Researcher: The target is a DUF6950 domain-containing protein from Hyphomicrobiales.

Target sequence: MTIEEFMTAEAAKPFRWGKTDCASTADRWVRIVTGFSPMSVFGRQHQTEEEARQWLREPGSIAVAVNRVMRASGFRKTKEPASGDVGLIIHDGKLCMAIHTGSIWFSRDENGLIGAPLNSVWKAWRIECL

Starting nanobody, numbered sequentially along the chain: QVQLQESGGGLVQAGGSLTLSCAVSGLTSGISAMGWFRQAPGKEREFVAAIMWRVGFAYYTDSVKGRFTISRDNAKNTVFLQMNSLKPEDTAVYYCAAIEGSFYTLSPKPEIYDYWGQGTQVTVSS

Folding the sequences together gives this model.
């Protein structure tokens, strides 16, 4: 599945915490690329905005949680992300998981779909089959 | 001054087609996204379709998928809505809207849009 096909399929879905939020969307892409879902194996589940917000209220908690899950999964950080890689962007004062499309960082939140400039990423991980 | 100018509305029989267009001028920071909303008498304004400007990615509400196509002409700062297989329930005032900025946000929520057109009436007779 190409990243453009993935984006089209994901855009057709309504936003739902725990199903189609930014973390779940990025995790689904990683599963497509690698056959492995980092969040299913090492992550925490969240079903509501309140659960996700509690996760975020701890200082650095999404950044710490994502970094831990990615490290445990064996994905390495990269300063030169490329198409198919996953990263954290800052949008409206929040960290959001995003997918590098080659031209933008693709993400989403409760307000809609997000296309962020390539230079807006805070941290990125190389996503490849090992 | 930012202006959105809609055209292409009108009266059409069920099963017919219309093309709406909307040109935007006066933006200083570029177009992030453009969208179409509609409002039927006595109803809330609802999302129809939107396009993420730089990459051309489009998003549709379920009731118009397969019938409506959003597109844009980057050189003319113009968004289009091709409406096919029109139904009486598509009757509404259609509003063009724009998000200005450096992020290419695409949202079904009207409060995210910075600028709005005056609207153009689409009437689908049975």
């Amino acid at each position: 599945m190409t990243i453009e096909e993935f984006m089209t399929a994901e855009a057709a879905k309504p936003f739902r915490w725990g199903k189609t939020d930014c973390a779940s969307t990025a995790d689904r892409w990683v599963r497509i690329v690698t056959g492995f879902s980092p969040m299913s194996v090492f992550g925490r589940q969240h079903q509501t905005e309140e659960e996700a917000r509690q996760w975020l209220r701890e200082p650095g908690s999404i950044a710490v949680a994502v970094n831990r899950v990615m490290r445990a999964s064996g994905f390495r950080k990269t300063k030169e992300p490329a198409s198919g890689d996953v990263g954290l962007i800052i949008h409206d004062g929040k960290l959001c998981m995003a997918i590098h499309t080659g031209s933008i960082w693709f993400s989403r939140d409760e307000n809609g779909l997000i296309g962020a400039p390539l230079n807006s990423v805070w941290k990125a991980w190389r996503i490849e089959c090992l | 001054q930012v202006q959105l100018q809609e055209s292409g509305g009108g009266l059409v029989q069920a099963g017919g087609s219309l093309t709406l267009s909307c040109a935007v001028s006066g933006l200083t920071s570029g177009i992030s996204a453009m969208g179409w909303f509609r409002q039927a008498p006595g109803k809330e304004r609802e999302f129809v379709a939107a396009i993420m400007w730089r990459v051309g990615f489009a998003y549709y509400t379920d009731s118009v998928k397969g019938r409506f196509t959003i597109s844009r002409d980057n050189a003319k700062n113009t968004v289009f809505l091709q409406m096919n297989s029109l139904k009486p329930e598509d009757t509404a005032v259609y509003y063009c809207a724009a998000i200005e900025g450096s992020f290419y946000t695409l949202s079904p929520k009207p409060e995210i849009y910075d600028y709005w057109g005056q609207g153009t009436q689409v009437t689908v007779s049975s």

Modeller: Nothing here has been made or measured; the structures and binding effects are all computed predictions.

Researcher: What is the expected outcome of aspartate in place of the binder's Arg54, together with aspartate in place of its Tyr104?

Modeller: Binding is likely improved over the starting design, so this mutant becomes the baseline. Position 54, in CDR2, has no lasting target contact with either side chain. Position 104, in CDR3, lies against the target's Gly115 and forms a backbone-to-backbone hydrogen bond with it, both before and after. That strand pairing apparently needs no aromatic ring. The binder's Lys109 stops resting against the target's Asn111. These contacts don't explain the gain, and neither mutation can be credited alone.

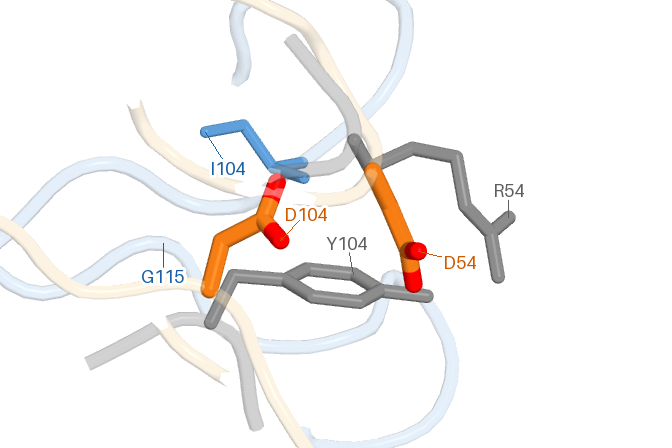
Aspartate in place of the binder's Tyr104 and Arg54, shown with target Ile104 and Gly115; old side chains are gray, new ones orange and target residues blue. Only one of the repeated predictions is pictured each time, with dashes for its possible hydrogen bonds; the text counts only contacts that most of the models share.

Researcher: True or false: tyrosine in place of the binder's Leu106 would boost affinity.

Modeller: False; predicted affinity falls sharply, and the baseline stands. Leu106, in CDR3, nestles against the target's Leu113 while their backbones share a hydrogen bond. The tyrosine mutant has no reliable binding arrangement, so its contacts can't be read. A long, rigid ring may fit poorly where leucine sits.

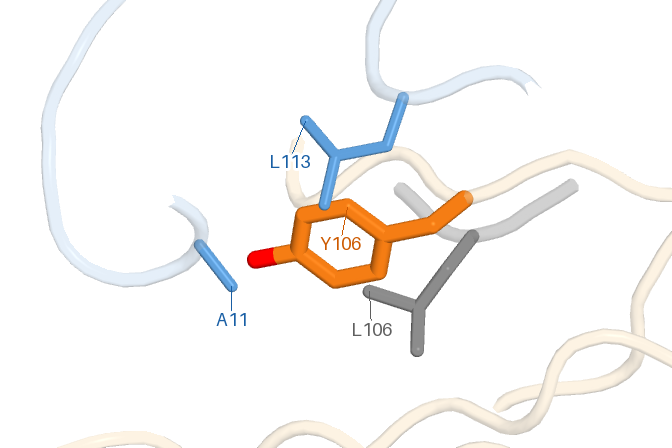
Tyrosine in place of the binder's Leu106, with target Ala11 and Leu113.

Researcher: Which binds more tightly, the baseline or a mutant with tyrosine in place of the binder's Ile31?

Modeller: The baseline is predicted to, by a wide margin, and it stays. Ile31, in CDR1, has no persistent contact with the target, yet with tyrosine there the complex can't be placed with confidence. The contacts offer no explanation, though the larger residue might disturb the nanobody's own loops.

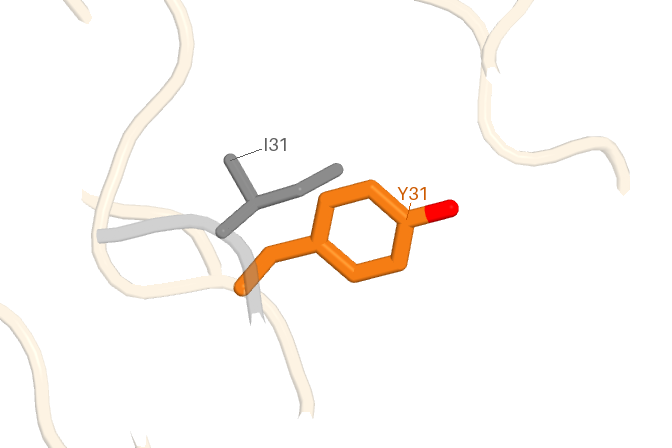
Tyrosine in place of the binder's Ile31, with no target residue near enough to draw.

Researcher: Does leucine in place of the binder's Ile112 improve complementarity?

Modeller: No, modelled binding becomes much worse, and the mutation is dropped. Ile112, in CDR3, leans on Asn111 in a target loop, whereas the leucine mutant gives no trustworthy placement. The two side chains are equally large and similarly hydrophobic, but isoleucine branches closer to the backbone. That shape may matter for meeting Asn111 or supporting CDR3.

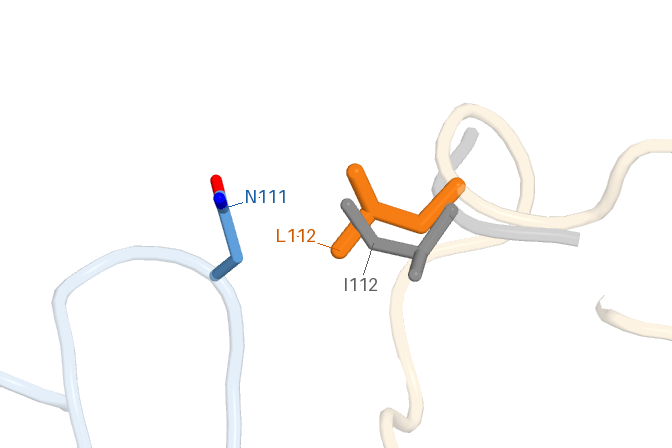
Leucine in place of the binder's Ile112, with target Asn111.

Researcher: Does leucine in place of the binder's Pro108 impair binding?

Modeller: No, predicted binding improves greatly, and this becomes the baseline. Pro108, in CDR3, makes no consistent target contact, and leucine only grazes Ala11 on the target's helix. Elsewhere, the binder's Tyr59 gains contact with Thr8 on that helix. So light a touch from leucine seems too little to explain the gain. Proline restricts the backbone, and removing it may let the loop settle better.

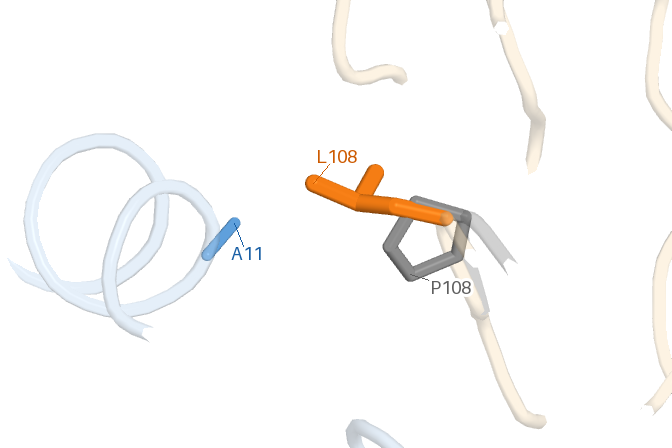
Leucine in place of the binder's Pro108, with target Ala11.

Researcher: Does arginine in place of the nanobody's Thr105 make it a better binder?

Modeller: Yes, in the prediction it does, and arginine joins the baseline. Thr105, in CDR3, only brushes the target's Leu113. Arginine reaches into a target loop, forming a salt bridge with Asp109, donating a hydrogen bond to the backbone of Asn111 and lying against that residue. Its length and positive charge suit this acidic spot. The binder's Ser107 and Lys109 lose their hydrogen bonds to the backbones of target Asn111 and Glu110, respectively, but the new contacts seem to outweigh that.

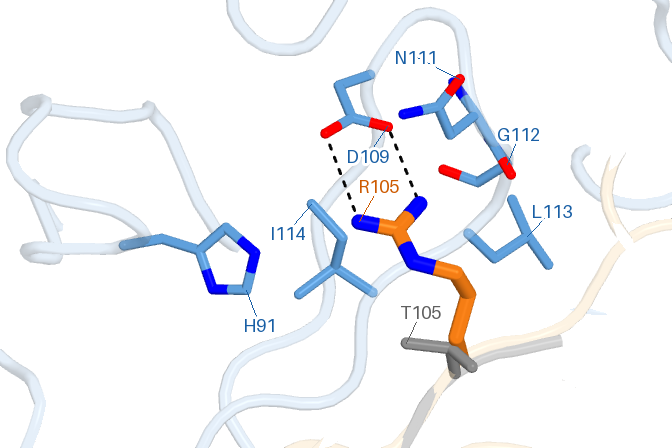
Arginine in place of the binder's Thr105, with target His91, Asp109, Asn111, Gly112, Leu113 and Ile114.

Researcher: What should we expect from glutamine in place of the binder's Leu106?

Modeller: Binding is likely to be severely impaired, so leucine stays. The nanobody adopts a different orientation, in which glutamine merely skims the target's Asn111. Both the side-chain contact and the backbone hydrogen bond with target Leu113 are gone. A polar amide is presumably a poor partner for that hydrophobic side chain.

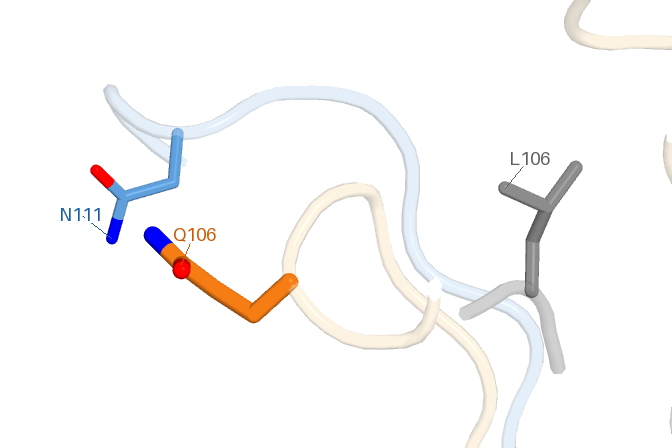
Glutamine in place of the binder's Leu106, with target Asn111 and the old binder laid onto the new pose.

Researcher: True or false: proline in place of the binder's Phe57, plus glycine in place of its Leu106, would raise affinity.

Modeller: False; computed affinity drops steeply, and neither mutation is kept. Phe57, in CDR2, rests on Met7 of the target's helix. In the mutant the nanobody moves, with proline meeting target Ala11 and Leu113 instead, and glycine pairing its backbone with target Asn111 rather than Leu113. The binder's Met52 picks up target Ile104 and Phe106, and its Asp54 bonds to the backbone of target Ser103. However, its Val55 leaves target Ile104, and its Tyr59 leaves Thr8 and Ala11. Both mutations remove hydrophobic bulk and alter backbone flexibility, so either could be responsible.

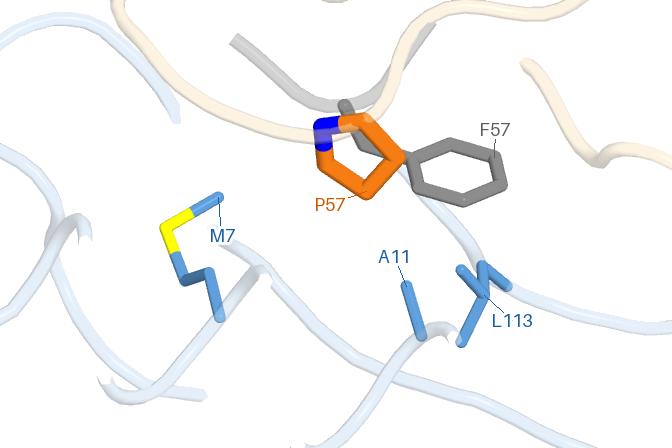
Proline in place of the binder's Phe57, with target Met7, Ala11 and Leu113 and the old binder laid onto the new pose.

Researcher: Compare isoleucine in place of the binder's Leu106 with the baseline. Which binds more tightly?

Modeller: The baseline is expected to, so it remains. Isoleucine preserves both the backbone hydrogen bond and the hydrophobic contact with target Leu113, and the binder's Met52 gains contact with target Ile114. But the binder's Arg105 loses its hydrogen bond to the backbone of target Asn111. Branching next to the backbone may nudge the neighbouring arginine, although the loss is milder than with tyrosine or glutamine here.

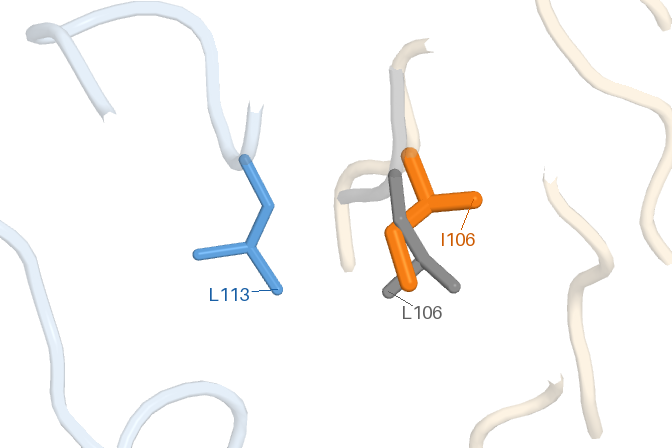
Isoleucine in place of the binder's Leu106, with target Leu113.

Researcher: Does phenylalanine in place of the binder's Asp104 give a better fit at the interface?

Modeller: No, predicted binding worsens, and aspartate is retained. Phenylalanine keeps the backbone pairing and contact with target Gly115. The binder's Met52 gains target Ile114, its Phe103 gains target Ala116, and its Ser107 regains a hydrogen bond to the backbone of target Asn111, while Arg105 loses its own bond to that backbone. Added contacts evidently needn't mean a better design. The small, charged side chain may suit this position better than a ring, perhaps by helping to position Arg105.

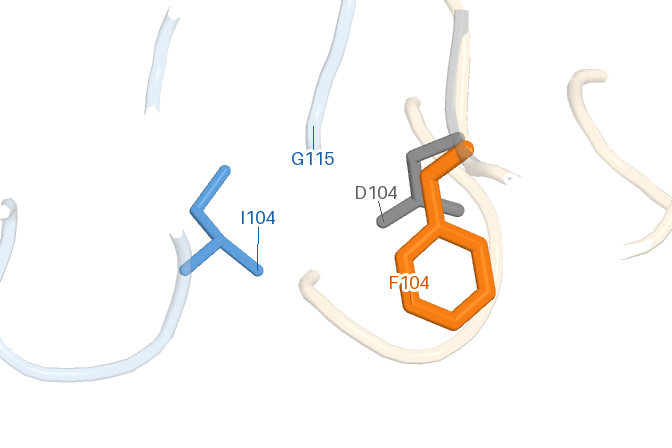
Phenylalanine in place of the binder's Asp104, with target Ile104 and Gly115.

Researcher: Is binding impaired by serine in place of the binder's Leu108?

Modeller: No, modelled binding is left about the same, and the baseline keeps leucine. Serine gives up the faint touch on target Ala11 and makes no stable contact of its own. Since a small polar residue does about as well as a larger hydrophobic one, the earlier gain here probably came from removing proline.

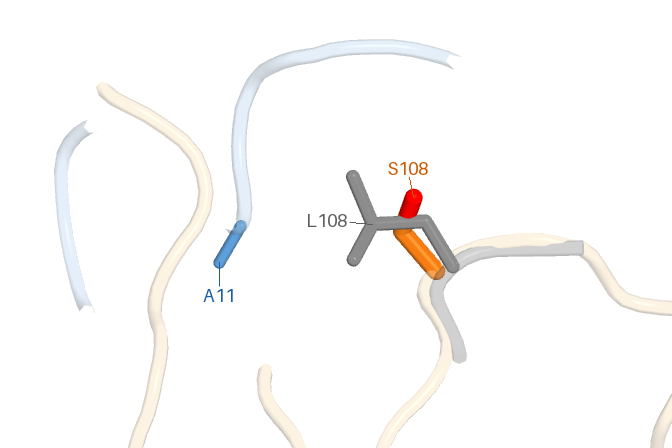
Serine in place of the binder's Leu108, with target Ala11.

Researcher: Does tyrosine in place of the nanobody's Phe57 make a better binder?

Modeller: No, a much worse one by prediction, so phenylalanine stays. Either ring lies against the target's Met7, but in the mutant the binder's Arg105 loses both its hydrogen bond and its close contact with target Asn111. The added hydroxyl may be hard to accommodate beside the helix, though the contacts don't show how that would affect CDR3.

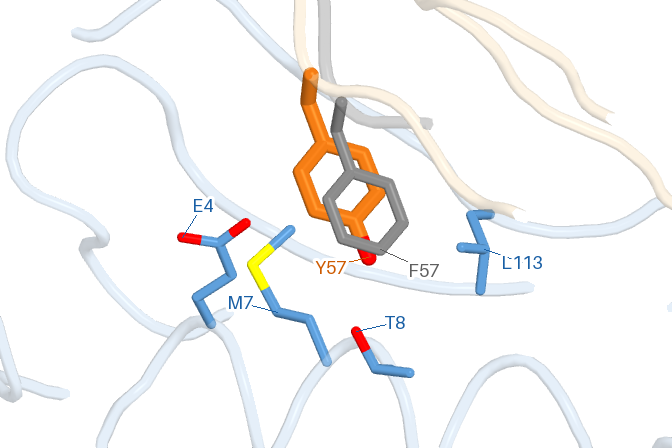
Tyrosine in place of the binder's Phe57, with target Glu4, Met7, Thr8 and Leu113.

Researcher: What is the expected result of tyrosine in place of the binder's Phe103?

Modeller: Binding is likely comparable, and the baseline is unchanged. This CDR3 residue sits against the target's His91 and Pro117 with either ring. The hydroxyl seems to have room here but finds no new partner, so the same chemical change is tolerated at binder position 103 and costly at 57.

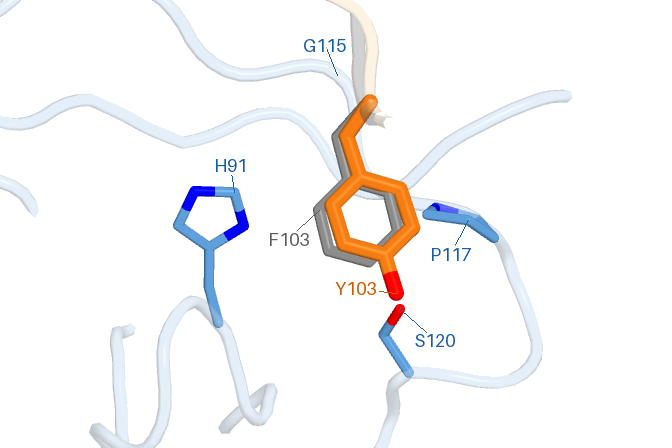
Tyrosine in place of the binder's Phe103, with target His91, Gly115, Pro117 and Ser120.

Researcher: True or false: phenylalanine in place of the binder's Leu106 would strengthen binding.

Modeller: False; expected affinity declines greatly, and leucine is kept. Phenylalanine maintains the backbone bond and contact with target Leu113 and also reaches target Ala11, but the binder's Arg105 no longer lies against target Asn111. Tyrosine also fared badly here, which suggests that a ring is too bulky for the space between the target's strand and helix, with or without a hydroxyl.

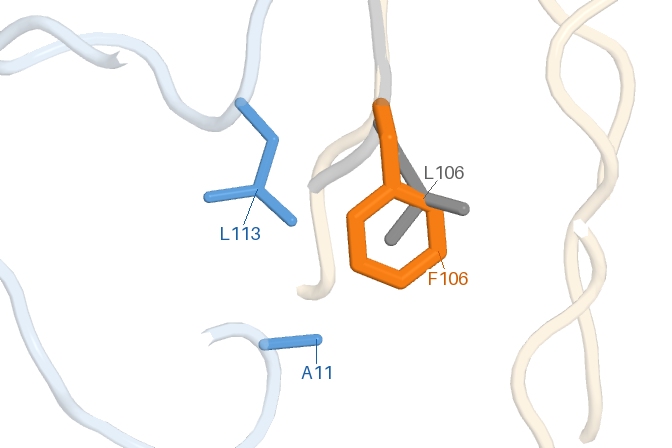
Phenylalanine in place of the binder's Leu106, with target Ala11 and Leu113.

Researcher: Which binds more tightly, the baseline or a mutant with leucine in place of the binder's Tyr59 and arginine in place of its Ile112?

Modeller: The baseline, by a large predicted margin, so both mutations are discarded. Tyr59, in CDR2, spreads across the target's Thr8, Ala11 and Ala12, and Ile112 meets target Asn111. Neither replacement holds a lasting target contact. The nanobody slips, its Asp104 no longer rests against target Gly115, and its Met52 gains target Ile104. Leucine lacks tyrosine's broad face, and arginine puts a flexible, charged chain where a compact hydrophobic one sat, but their effects can't be separated.

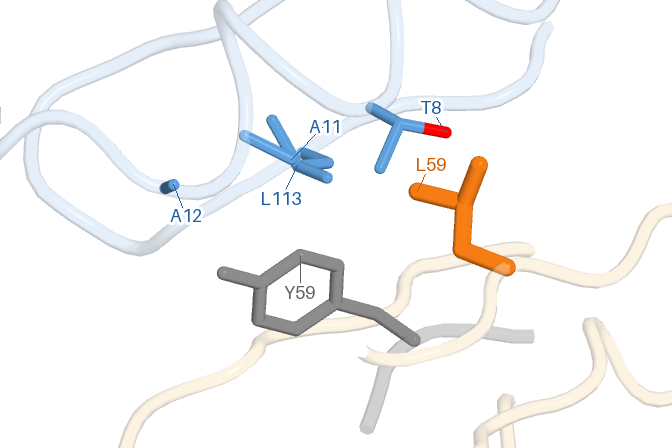
Leucine in place of the binder's Tyr59, with target Thr8, Ala11, Ala12 and Leu113.

Researcher: Which design comes out best overall?

Modeller: The one carrying Asp54, Asp104, Arg105 and Leu108. It is predicted to bind far better than the starting nanobody, with a confidently modelled interface.

Final sequence: QVQLQESGGGLVQAGGSLTLSCAVSGLTSGISAMGWFRQAPGKEREFVAAIMWDVGFAYYTDSVKGRFTISRDNAKNTVFLQMNSLKPEDTAVYYCAAIEGSFDRLSLKPEIYDYWGQGTQVTVSS

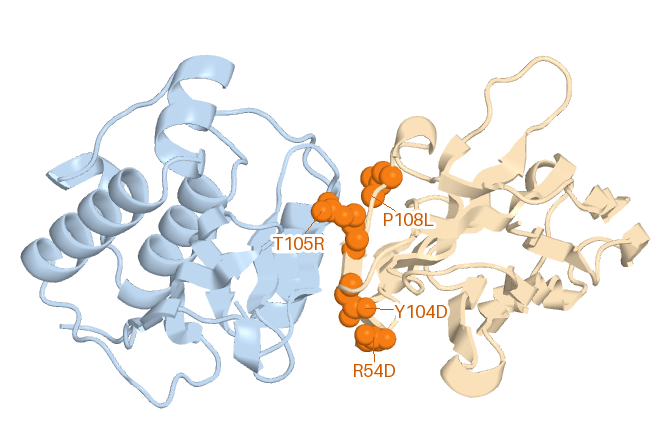
The whole final complex, with the target pale blue, the binder pale orange and side chains that differ from the start as orange spheres.

Researcher: What does this target want from a binder?

Modeller: The predictions favor a CDR3 that pairs its backbone with the target's strand, through binder position 104 at Gly115 and position 106 at Leu113. Aspartate is preferred to phenylalanine at 104, and leucine beats every alternative tried at 106. Between them, arginine at 105 reaches target Asp109 and Asn111, and several poorer mutants loosen its hold on Asn111. Binder position 103 accepts phenylalanine or tyrosine against target His91 and Pro117, while 112 favors isoleucine against Asn111.

In CDR2, the favored design sets Phe57 and Tyr59 against the target's helix, covering Met7, Thr8, Ala11 and Ala12. The binder's Met52 meets target Leu113 and Gly115, and its Val55 meets target Ile104, though neither binder position was varied.

On the binder, the predictions argue against proline at 108, rings or glutamine at 106, and tyrosine at 31 or 57. Even swapping leucine and isoleucine at 106 or 112 costs predicted binding, so shape appears to matter there as well as hydrophobicity.